# An antibody Fv against a plasmid stabilization protein

The target is a plasmid stabilization system protein from Methanomicrobiales: MKPFDIVIIPPAERDLARLDPPSAQRIQKALADLAHEENPYRFLKRLEGNHTPPFFSLRVGKYRAILKIHNERLIIIVIEVGPRRTVYRTF

Our starting binder is an antibody Fv: VH: QVQLVQSGAEVKKPGASVKLSCKASGYTSTFYYTHWVRQAPGQSLEWLGWIVLLNGQIQYSQKFQDRVTITRDTSARTSYMELSSLRSGDTAVYFCARLNFIFLSGSADYWGKGTLVTVSS VL: DIQMTQSPDSLAVSLGERATINCKSSQSLHDDDSNTDLLAWYQQKPGQPPKVLIYWGDRRASGVPDRFSASGSGTDFTLTISSLQAADVAVYYCHQSRTNSYTFGQGTKVEIK

A model of the two together, with the target as the first chain:
Amino acid sequence: MKPFDIVIIPPAERDLARLDPPSAQRIQKALADLAHEENPYRFLKRLEGNHTPPFFSLRVGKYRAILKIHNERLIIIVIEVGPRRTVYRTF
Amino acid sequence: QVQLVQSGAEVKKPGASVKLSCKASGYTSTFYYTHWVRQAPGQSLEWLGWIVLLNGQIQYSQKFQDRVTITRDTSARTSYMELSSLRSGDTAVYFCARLNFIFLSGSADYWGKGTLVTVSS
Amino acid sequence: DIQMTQSPDSLAVSLGERATINCKSSQSLHDDDSNTDLLAWYQQKPGQPPKVLIYWGDRRASGVPDRFSASGSGTDFTLTISSLQAADVAVYYCHQSRTNSYTFGQGTKVEIK
């Protein structure tokens, strides 16, 4: 129907806040584009784990946004560098 | 809502330095980076640099890098900009801003009201 | 640093007529990671800080009237005011955020003829 709502939870907001402004802008643009997609799942890699709903990643250059999709919201959980991180922030 | 509160007007003599402040208030989540932009009377906008308040990462304008120092106090949500070796051409309004930061409801550029610095003998 | 050159420096347009402002960058503003031209347009009225009108090349900011539109890609960009109103008298700036060193164009003053 309408674009998905974007919800950035506090850990992800802090992740964005510590990035250089150009990188933060690029990530924001990628999330905005994803929110306007008819099927956002096409652009996401499903992550392994027992999360309900499942977690996905969106690649933006050297960064990735970890998110879940629930009730037409894109819920952004963490923003990290590269495909692997051994530590997530708390939920 | 986010508000960028800047320090008051300054009058300086040539050769002096000025240090201006910009405090983010009213925003309960992280507002952790600041751009500095100046504008001489009747002239164009000039970008001076940005700083990430959380970790201190900085980028300076190539034109100003020898005279501008940008610092921060993360706990106070405050950025400082110091311009040294002032000359009359430095008379301008100095803005702090958060540029190109957009959440949820569209563009969310935030600008301070600006601080007038007058350099005269 | 990327140089941003606007044309014209000033522009006089009759009420209700079209105003067109051009901006040229010394390097491409296209960003492959975001598939976006990282170009914005700002409006500044006397005694006020600038206000963003257009970001990401052509995306109109919230609350900006439909008469403002933008086009272009790479190094050549255009801001159009389709029907000039008195409230549109201002200085307009293009701005690039493609690199770590942000830059503004020199500005275009728009007046009523």
């Amino acid at each position: 129907m309408k674009p998905f709502d974007i919800v950035i939870i506090p850990p992800a907001e802090r992740d964005l806040a510590r990035l250089d402004p150009p990188s933060a802008q690029r990530i924001q643009k990628a999330l905005a584009d994803l929110a306007h997609e008819e099927n956002p799942y096409r652009f996401l890699k499903r992550l392994e784990g027992n999360h309900t709903p499942p977690f996905f990643s969106l690649r933006v250059g050297k960064y990735r946004a970890i998110l879940k999709i629930h009730n037409e919201r894109l819920i952004i959980i963490v923003i990290e560098v590269g495909p692997r991180r051994t530590v997530y922030r708390t939920f | 809502q986010v508000q960028l509160v800047q320090s008051g007007a300054e009058v300086k003599k040539p050769g002096a330095s000025v240090k201006l402040s910009c405090k983010a208030s009213g925003y309960t989540s992280t507002f952790y980076y600041t751009h500095w932009v100046r504008q001489a009377p009747g002239q164009s906008l000039e970008w001076l640099g940005w700083i990430v308040l959380l970790n201190g990462q900085i980028q300076y304008s190539q034109k100003f890098q020898d005279r501008v120092t940008i610092t921060r106090d993360t706990s106070a949500r405050t950025s400082y900009m110091e311009l040294s070796s002032l000359r009359s051409g430095d008379t301008a309004v100095y803005f702090c801003a958060r540029l190109n930061f957009i959440f949820l409801s569209g563009s969310a550029d935030y600008w301070g009201k600006g601080t007038l610095v007058t350099v005269s003998s | 640093d990327i140089q941003m050159t606007q044309s014209p420096d000033s522009l006089a347009v009759s009420l209700g007529e079209r105003a067109t402002i051009n901006c040229k960058s010394s390097q491409s503003l296209h960003d492959d990671d975001s598939n976006t031209d990282l170009l914005a347009w700002y409006q500044q009225k006397p005694g006020q800080p600038p206000k963003v009108l257009i970001y990401w090349g052509d995306r109109r900011a919230s609350g900006v009237p439909d008469r403002f539109s933008a086009s272009g890609s790479g190094t050549d960009f255009t801001l159009t005011i389709s029907s000039l109103q008195a409230a549109d008298v201002a200085v307009y700036y293009c701005h690039q955020s493609r690199t770590n060193s942000y830059t503004f164009g020199q500005g275009t003053k728009v007046e009523i003829k």

The site is mostly helical. One stretch of the target presents E13, A17 and R18, then turns through L19 and D20 into a helix bearing P21, Q25, R26, Q28 and K29. Nearby, a strand offers hydrophobic I6 and I8.

Antibody residues always carry VH or VL and are numbered sequentially along each chain; unprefixed residues are the target's. Nothing here has been assayed, so every structure and every change in binding is a model's prediction. Each mutant is compared with the parent sequence, meaning the best design so far.

## Around P21 and Q25

We begin with VH Y33F, VH N100G and VL T36I. The original residues touch P21, touch Q25 and hydrogen-bond to K29, respectively. Computed binding goes down sharply. The model cannot place this mutant reliably, so we have no contacts to explain why.

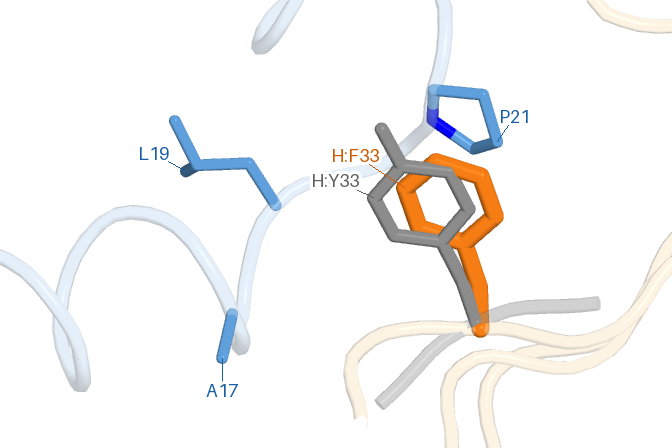
VH Y33F near A17, L19 and P21, with the old side chain gray, the new one orange and target residues blue. Only one of the repeated predictions is pictured each time, with dashes for its possible hydrogen bonds; the text counts only contacts that most of the models share.

Next is VL L38H in CDR-L1, where leucine rests against Q25 and R26. The edit is computed to be unfavorable. Histidine hydrogen-bonds to Q25 but leaves R26, and hydrogen bonds from VL W56 to Q25 and from the VL R98 backbone to R26 disappear. A polar ring here may disturb more than it adds.

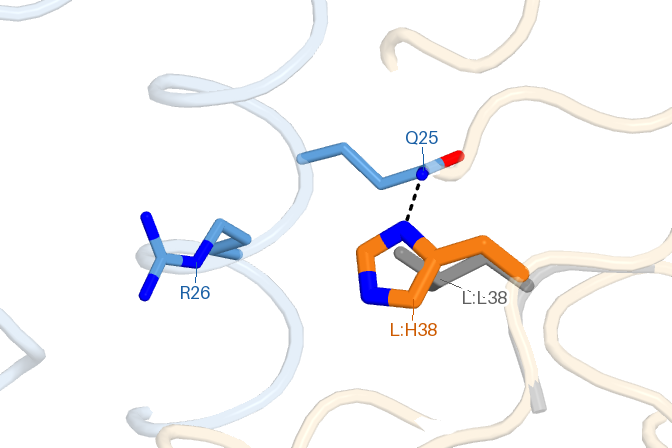
VL L38H beside Q25 and R26.

## The helix from E13 to R18

In CDR-H2, VH L54Y replaces a leucine lying against R18. This mutant is predicted to bind more tightly and becomes the parent sequence. Tyrosine keeps that contact, while VH T30 reaches A17 and VH V52 reaches D20, although VH N55 loses its hydrogen bond to the R18 backbone. Plausibly, a flat ring makes a better surface for arginine.

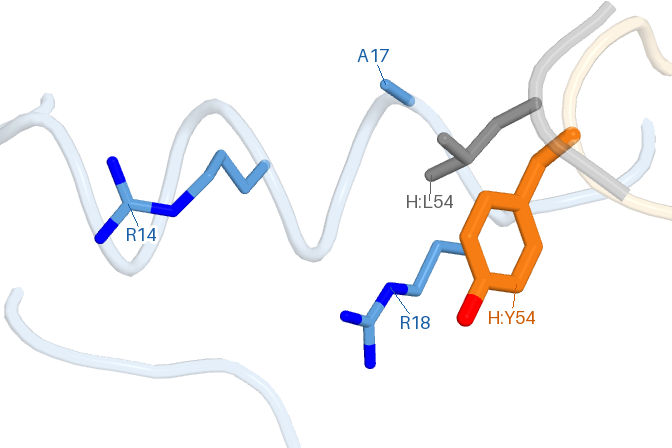
VH L54Y with R14, A17 and R18.

Now take VH Y54F, VH N55T and VH F101W. The tyrosine contacts R18, the asparagine grazes it, and the CDR-H3 phenylalanine meets A24 and Q28. Together the edits are expected to reduce affinity. Both new CDR-H2 residues touch R18, but tryptophan contacts L16 instead. The missing hydroxyl or the bulkier ring could be responsible, though we cannot separate the edits.

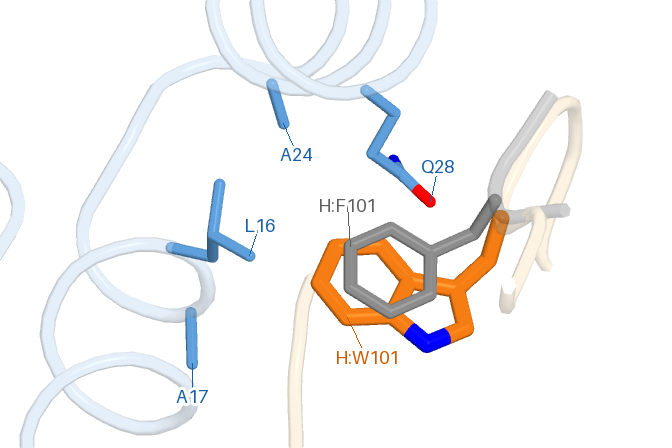
VH F101W among L16, A17, A24 and Q28.

What about VH Y32A? This CDR-H1 tyrosine hydrogen-bonds to E13 and covers L16 and A17. The mutant is predicted to bind far more weakly. Alanine retains only A17, and contacts from VH T30 to A17 and VH F103 to L31 vanish. The ring probably both grips the helix and supports its neighbors.

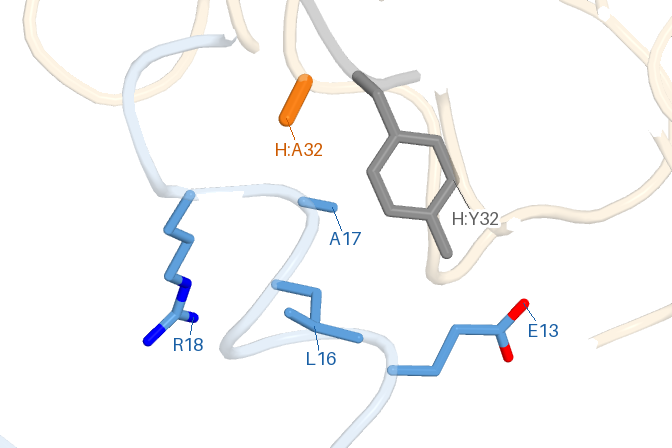
VH Y32A facing E13, L16 and A17.

## The D20 turn and its flanks

The next mutant combines VH Q57R, VL L38F and VL Y102F. The old contacts are all faint: glutamine with D20, leucine with Q25 and R26, and tyrosine with P21, P22 and Q25. Computed binding goes up, and we carry all three forward.

VH R57 forms a salt bridge with D20 and hydrogen-bonds to the backbone of A17, R18 and L19. Carbonyls exposed at a helix end are natural partners for arginine. Meanwhile, VL F38 settles against P22, Q25 and R26, and VL F102 against P21, so fuller packing may also contribute.

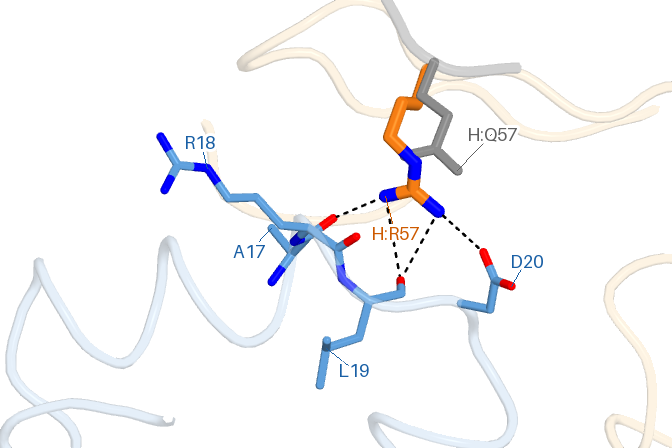
VH Q57R with A17, R18, L19 and D20, the old binder superimposed on the new pose.

Then come VH F31Y, VH Y33F and VL T36M. Beforehand, phenylalanine touches E13 and R14, tyrosine touches P21 and hydrogen-bonds to the L19 backbone, and threonine hydrogen-bonds to K29. The set is expected to enhance affinity, and it joins the parent sequence.

Both hydrogen bonds go, but VH Y31 adds P10 and VH F33 spans A17 and P21. VL M36 lies along K29, which gains hydrogen bonds from the backbones of VL S34 and VL N35. These gains apparently outweigh the losses, which include a salt bridge from VL D33 to R26.

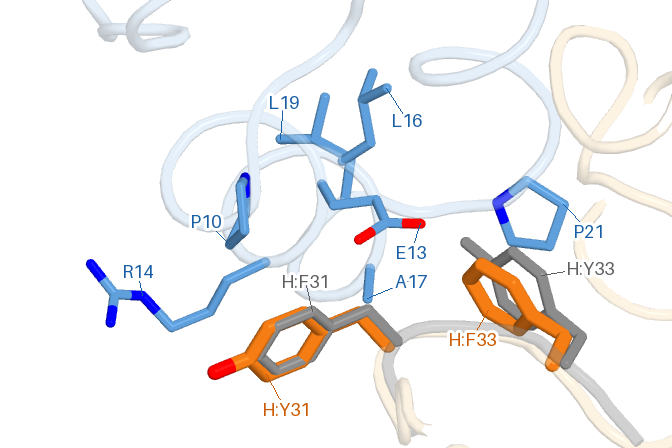
VH Y33F and VH F31Y near P10, E13, R14, A17 and P21.

## Near P10 and the strand

Consider VH Y31F, VH T34N and VL D58S. The tyrosine contacts P10, E13 and R14; the other two have no stable target partner. Computed binding is essentially unchanged, so we keep the parent sequence. Phenylalanine covers the same residues and the other two remain unengaged, suggesting that the ring at VH 31 matters more than its hydroxyl.

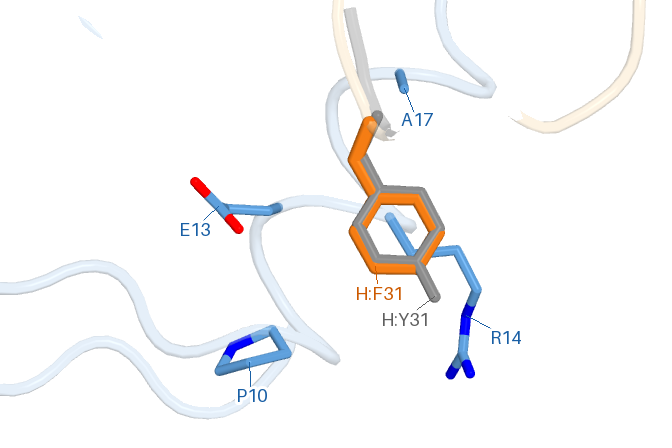
VH Y31F beside P10, E13 and R14.

VH F103P replaces a CDR-H3 ring nestled against I6, I8, Q28 and A32. Predicted affinity stays about level, and the edit is not retained. Proline makes no lasting contact, but VH I102 now leans on Q28 and VL W56 hydrogen-bonds to Q25, which may compensate.

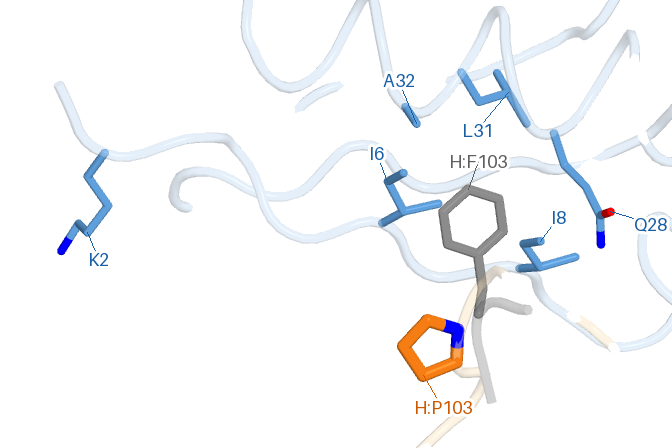
VH F103P with I6, I8, Q28 and A32.

## Polar contacts across both helices

We turn to VH R57Q, VH N100D and VH F101L. Arginine holds D20 and the preceding backbone, asparagine hydrogen-bonds to Q28 through its own backbone, and phenylalanine brushes Q28. This combination is computed to be unfavorable. Aspartate preserves the backbone bond and leucine remains marginal, while glutamine only skims the turn. Losing arginine's network is the likeliest cause.

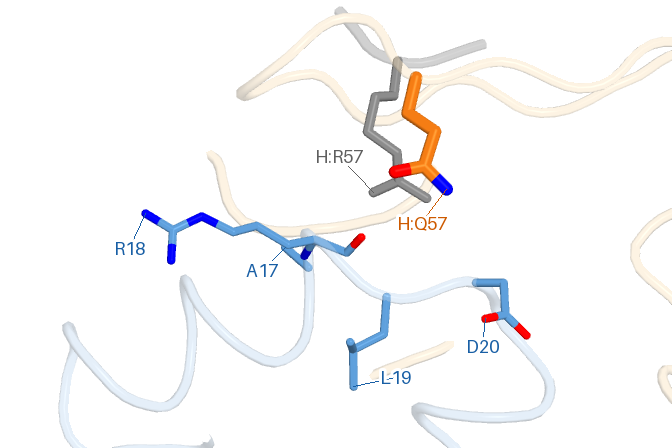
VH R57Q at A17, R18, L19 and D20.

Another mutant carries VH S29I, VH F33L and VH N100S. Serine hydrogen-bonds to E13, phenylalanine covers A17 and P21, and asparagine makes its backbone bond to Q28. The edits are expected to reduce affinity greatly. Isoleucine loses hold of the target, leucine scarcely reaches P21, and the new serine just grazes Q28. Contacts gained elsewhere seem unable to offset loosening at all three places.

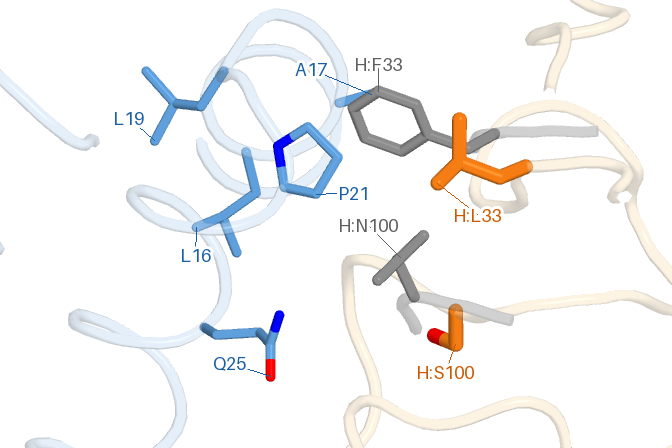
VH F33L and VH N100S near A17, P21 and Q25.

In CDR-L1, VL D31Q changes an aspartate salt-bridged to R26. The edit is computed to be roughly neutral, and the parent sequence stands. Glutamine hardly meets R26, though VL M36 picks up Q25 and R26. Perhaps that packing substitutes, or the bridge is worth little.

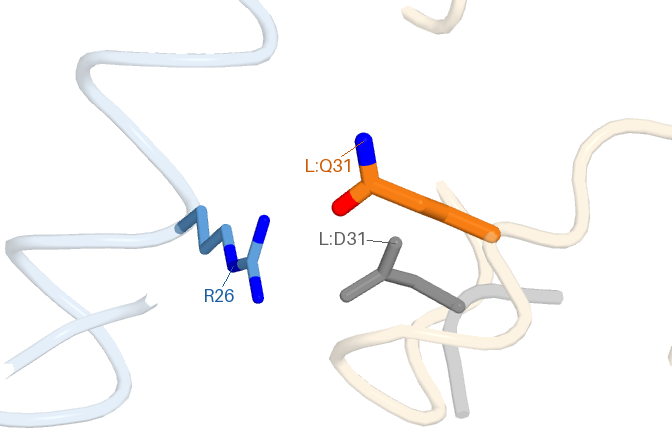
VL D31Q beside R26.

VH R57L, on its own, replaces the arginine bonded to D20 and the backbone of A17 through L19. Computed binding goes down steeply. Leucine finds no steady partner, and no other contacts change. It offers neither charge nor side-chain hydrogen bonds, which argues that this polar network matters.

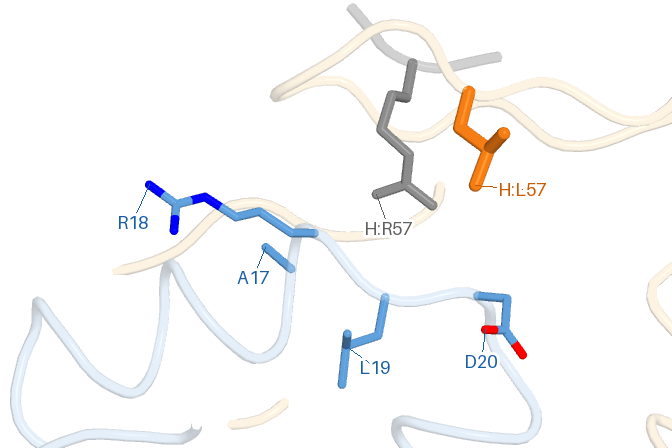
VH R57L facing A17, R18, L19 and D20.

Now VH N100G appears alone, at the residue whose backbone bonds to Q28. Expected affinity hardly moves, and we keep asparagine. Glycine loses the contact, so that bond looks dispensable. Since VH Y33F has also been accommodated, suspicion for our first mutant shifts toward VL T36I or the combination, although the surrounding sequence differs.

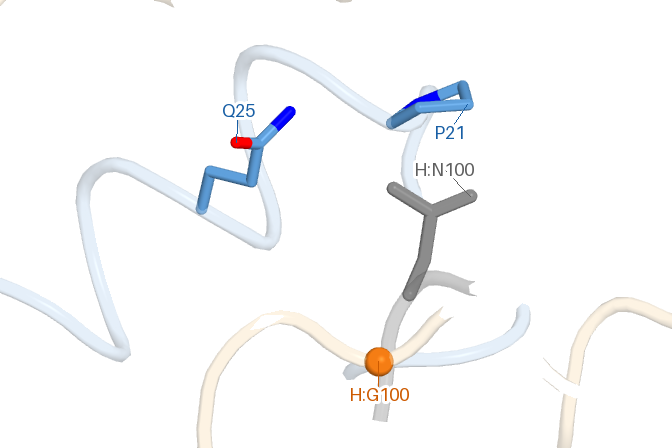
VH N100G near P21 and Q25.

## Rings facing R18, P21 and Q25

Take VH F33S, VH F103L and VL F38Y. The first ring covers A17 and P21; the second, I6, I8, Q28 and A32; the third, P22, Q25 and R26. The mutant is predicted to bind more weakly. Leucine still reaches the strand and tyrosine adds hydrogen bonds to R26 and the P22 backbone, but serine disengages. Uncovering P21 is a plausible cost, as is added polarity at VL 38.

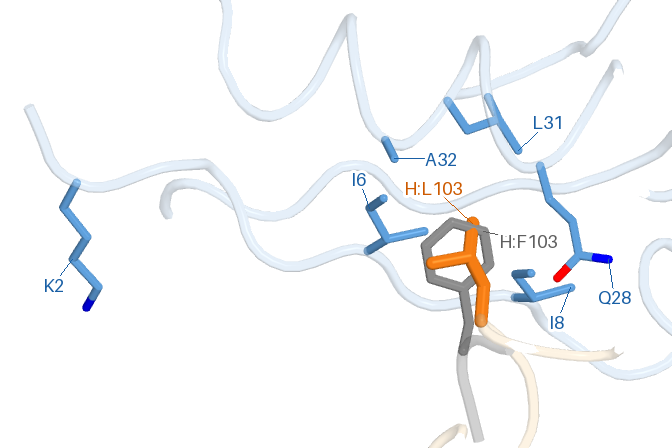
VH F103L among I6, I8, Q28 and L31.

With VH F33Y, VH Y54D and VL F38V, we change the ring on A17 and P21, the tyrosine touching R14 and hydrogen-bonding to R18, and the ring on P22, Q25 and R26. The result is computed to be strongly unfavorable. VH Y33 keeps P21 and bonds to the backbone of A17 and L19, but valine only brushes Q25. Aspartate, despite its complementary charge, engages neither arginine. Both shorter side chains probably lack the reach.

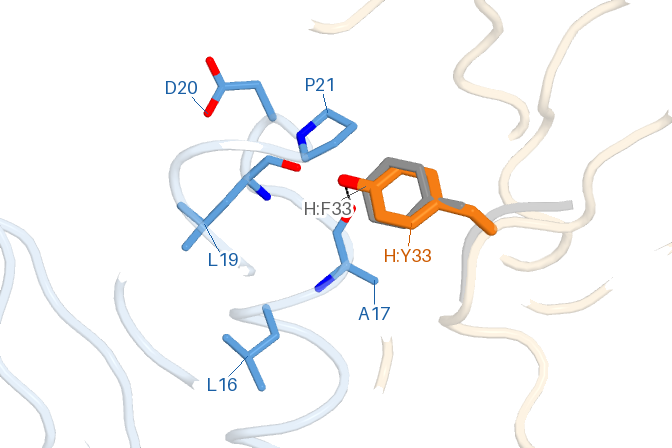
VH F33Y with A17, L19 and P21.

VH Y54Q, VH N100Y and VL R98M alter the tyrosine on R14 and R18, the asparagine bonded to Q28, and an arginine grazing P22. Computed binding goes down. VH Y100 keeps the backbone bond and adds Q25, and methionine stays peripheral. Glutamine, however, loses both arginines, and VH R57 loses its bond to the R18 backbone, again suggesting a role for the VH 54 ring.

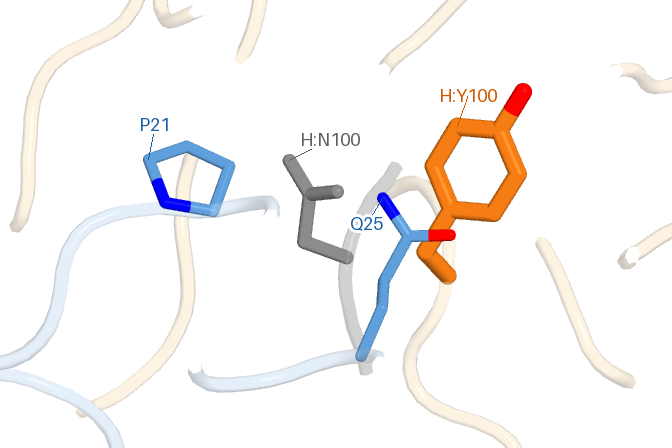
VH N100Y beside P21 and Q25.

## The whole interface

The best design carries VH F31Y, VH Y33F, VH L54Y, VH Q57R, VL T36M, VL L38F and VL Y102F. It is predicted to bind far more tightly than the start, with a confidently modelled interface.

Here is its sequence: VH: QVQLVQSGAEVKKPGASVKLSCKASGYTSTYYFTHWVRQAPGQSLEWLGWIVLYNGRIQYSQKFQDRVTITRDTSARTSYMELSSLRSGDTAVYFCARLNFIFLSGSADYWGKGTLVTVSS VL: DIQMTQSPDSLAVSLGERATINCKSSQSLHDDDSNMDFLAWYQQKPGQPPKVLIYWGDRRASGVPDRFSASGSGTDFTLTISSLQAADVAVYYCHQSRTNSFTFGQGTKVEIK

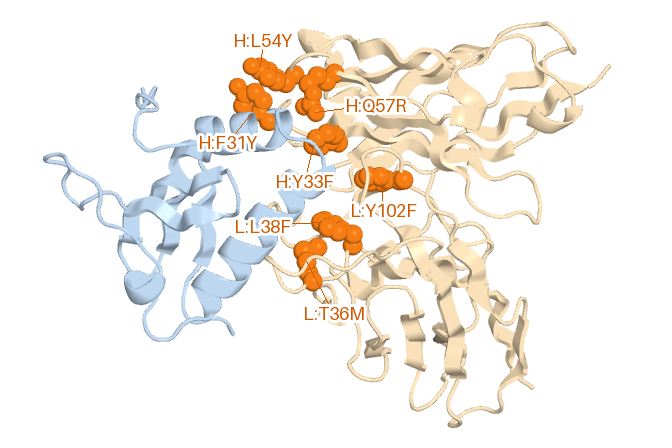
The final complex, with the target pale blue, the binder pale orange and side chains that differ from the start as orange spheres.

So what does this target want? The predictions most clearly favor arginine at VH 57 for D20 and the adjoining backbone, tyrosine at VH 54 against R18, and tyrosine at VH 32. Single edits support each, although the evidence for VH Y32 comes from an earlier parent sequence and it is not among the final design's main contacts.

With less certainty, because the edits come in groups, they favor aromatic rings at VH 31 by P10, E13 and R14, at VH 33 and VL 102 around P21, and phenylalanine at VL 38 across P22, Q25 and R26. Methionine at VL 36 fits beside K29. VH N100, VH F103 and VL D31 each tolerate a replacement.

Above all, the predictions argue against removing the VH 57 arginine, shrinking the rings along the helices, or trading their packing for a short charged side chain or an extra hydrogen bond.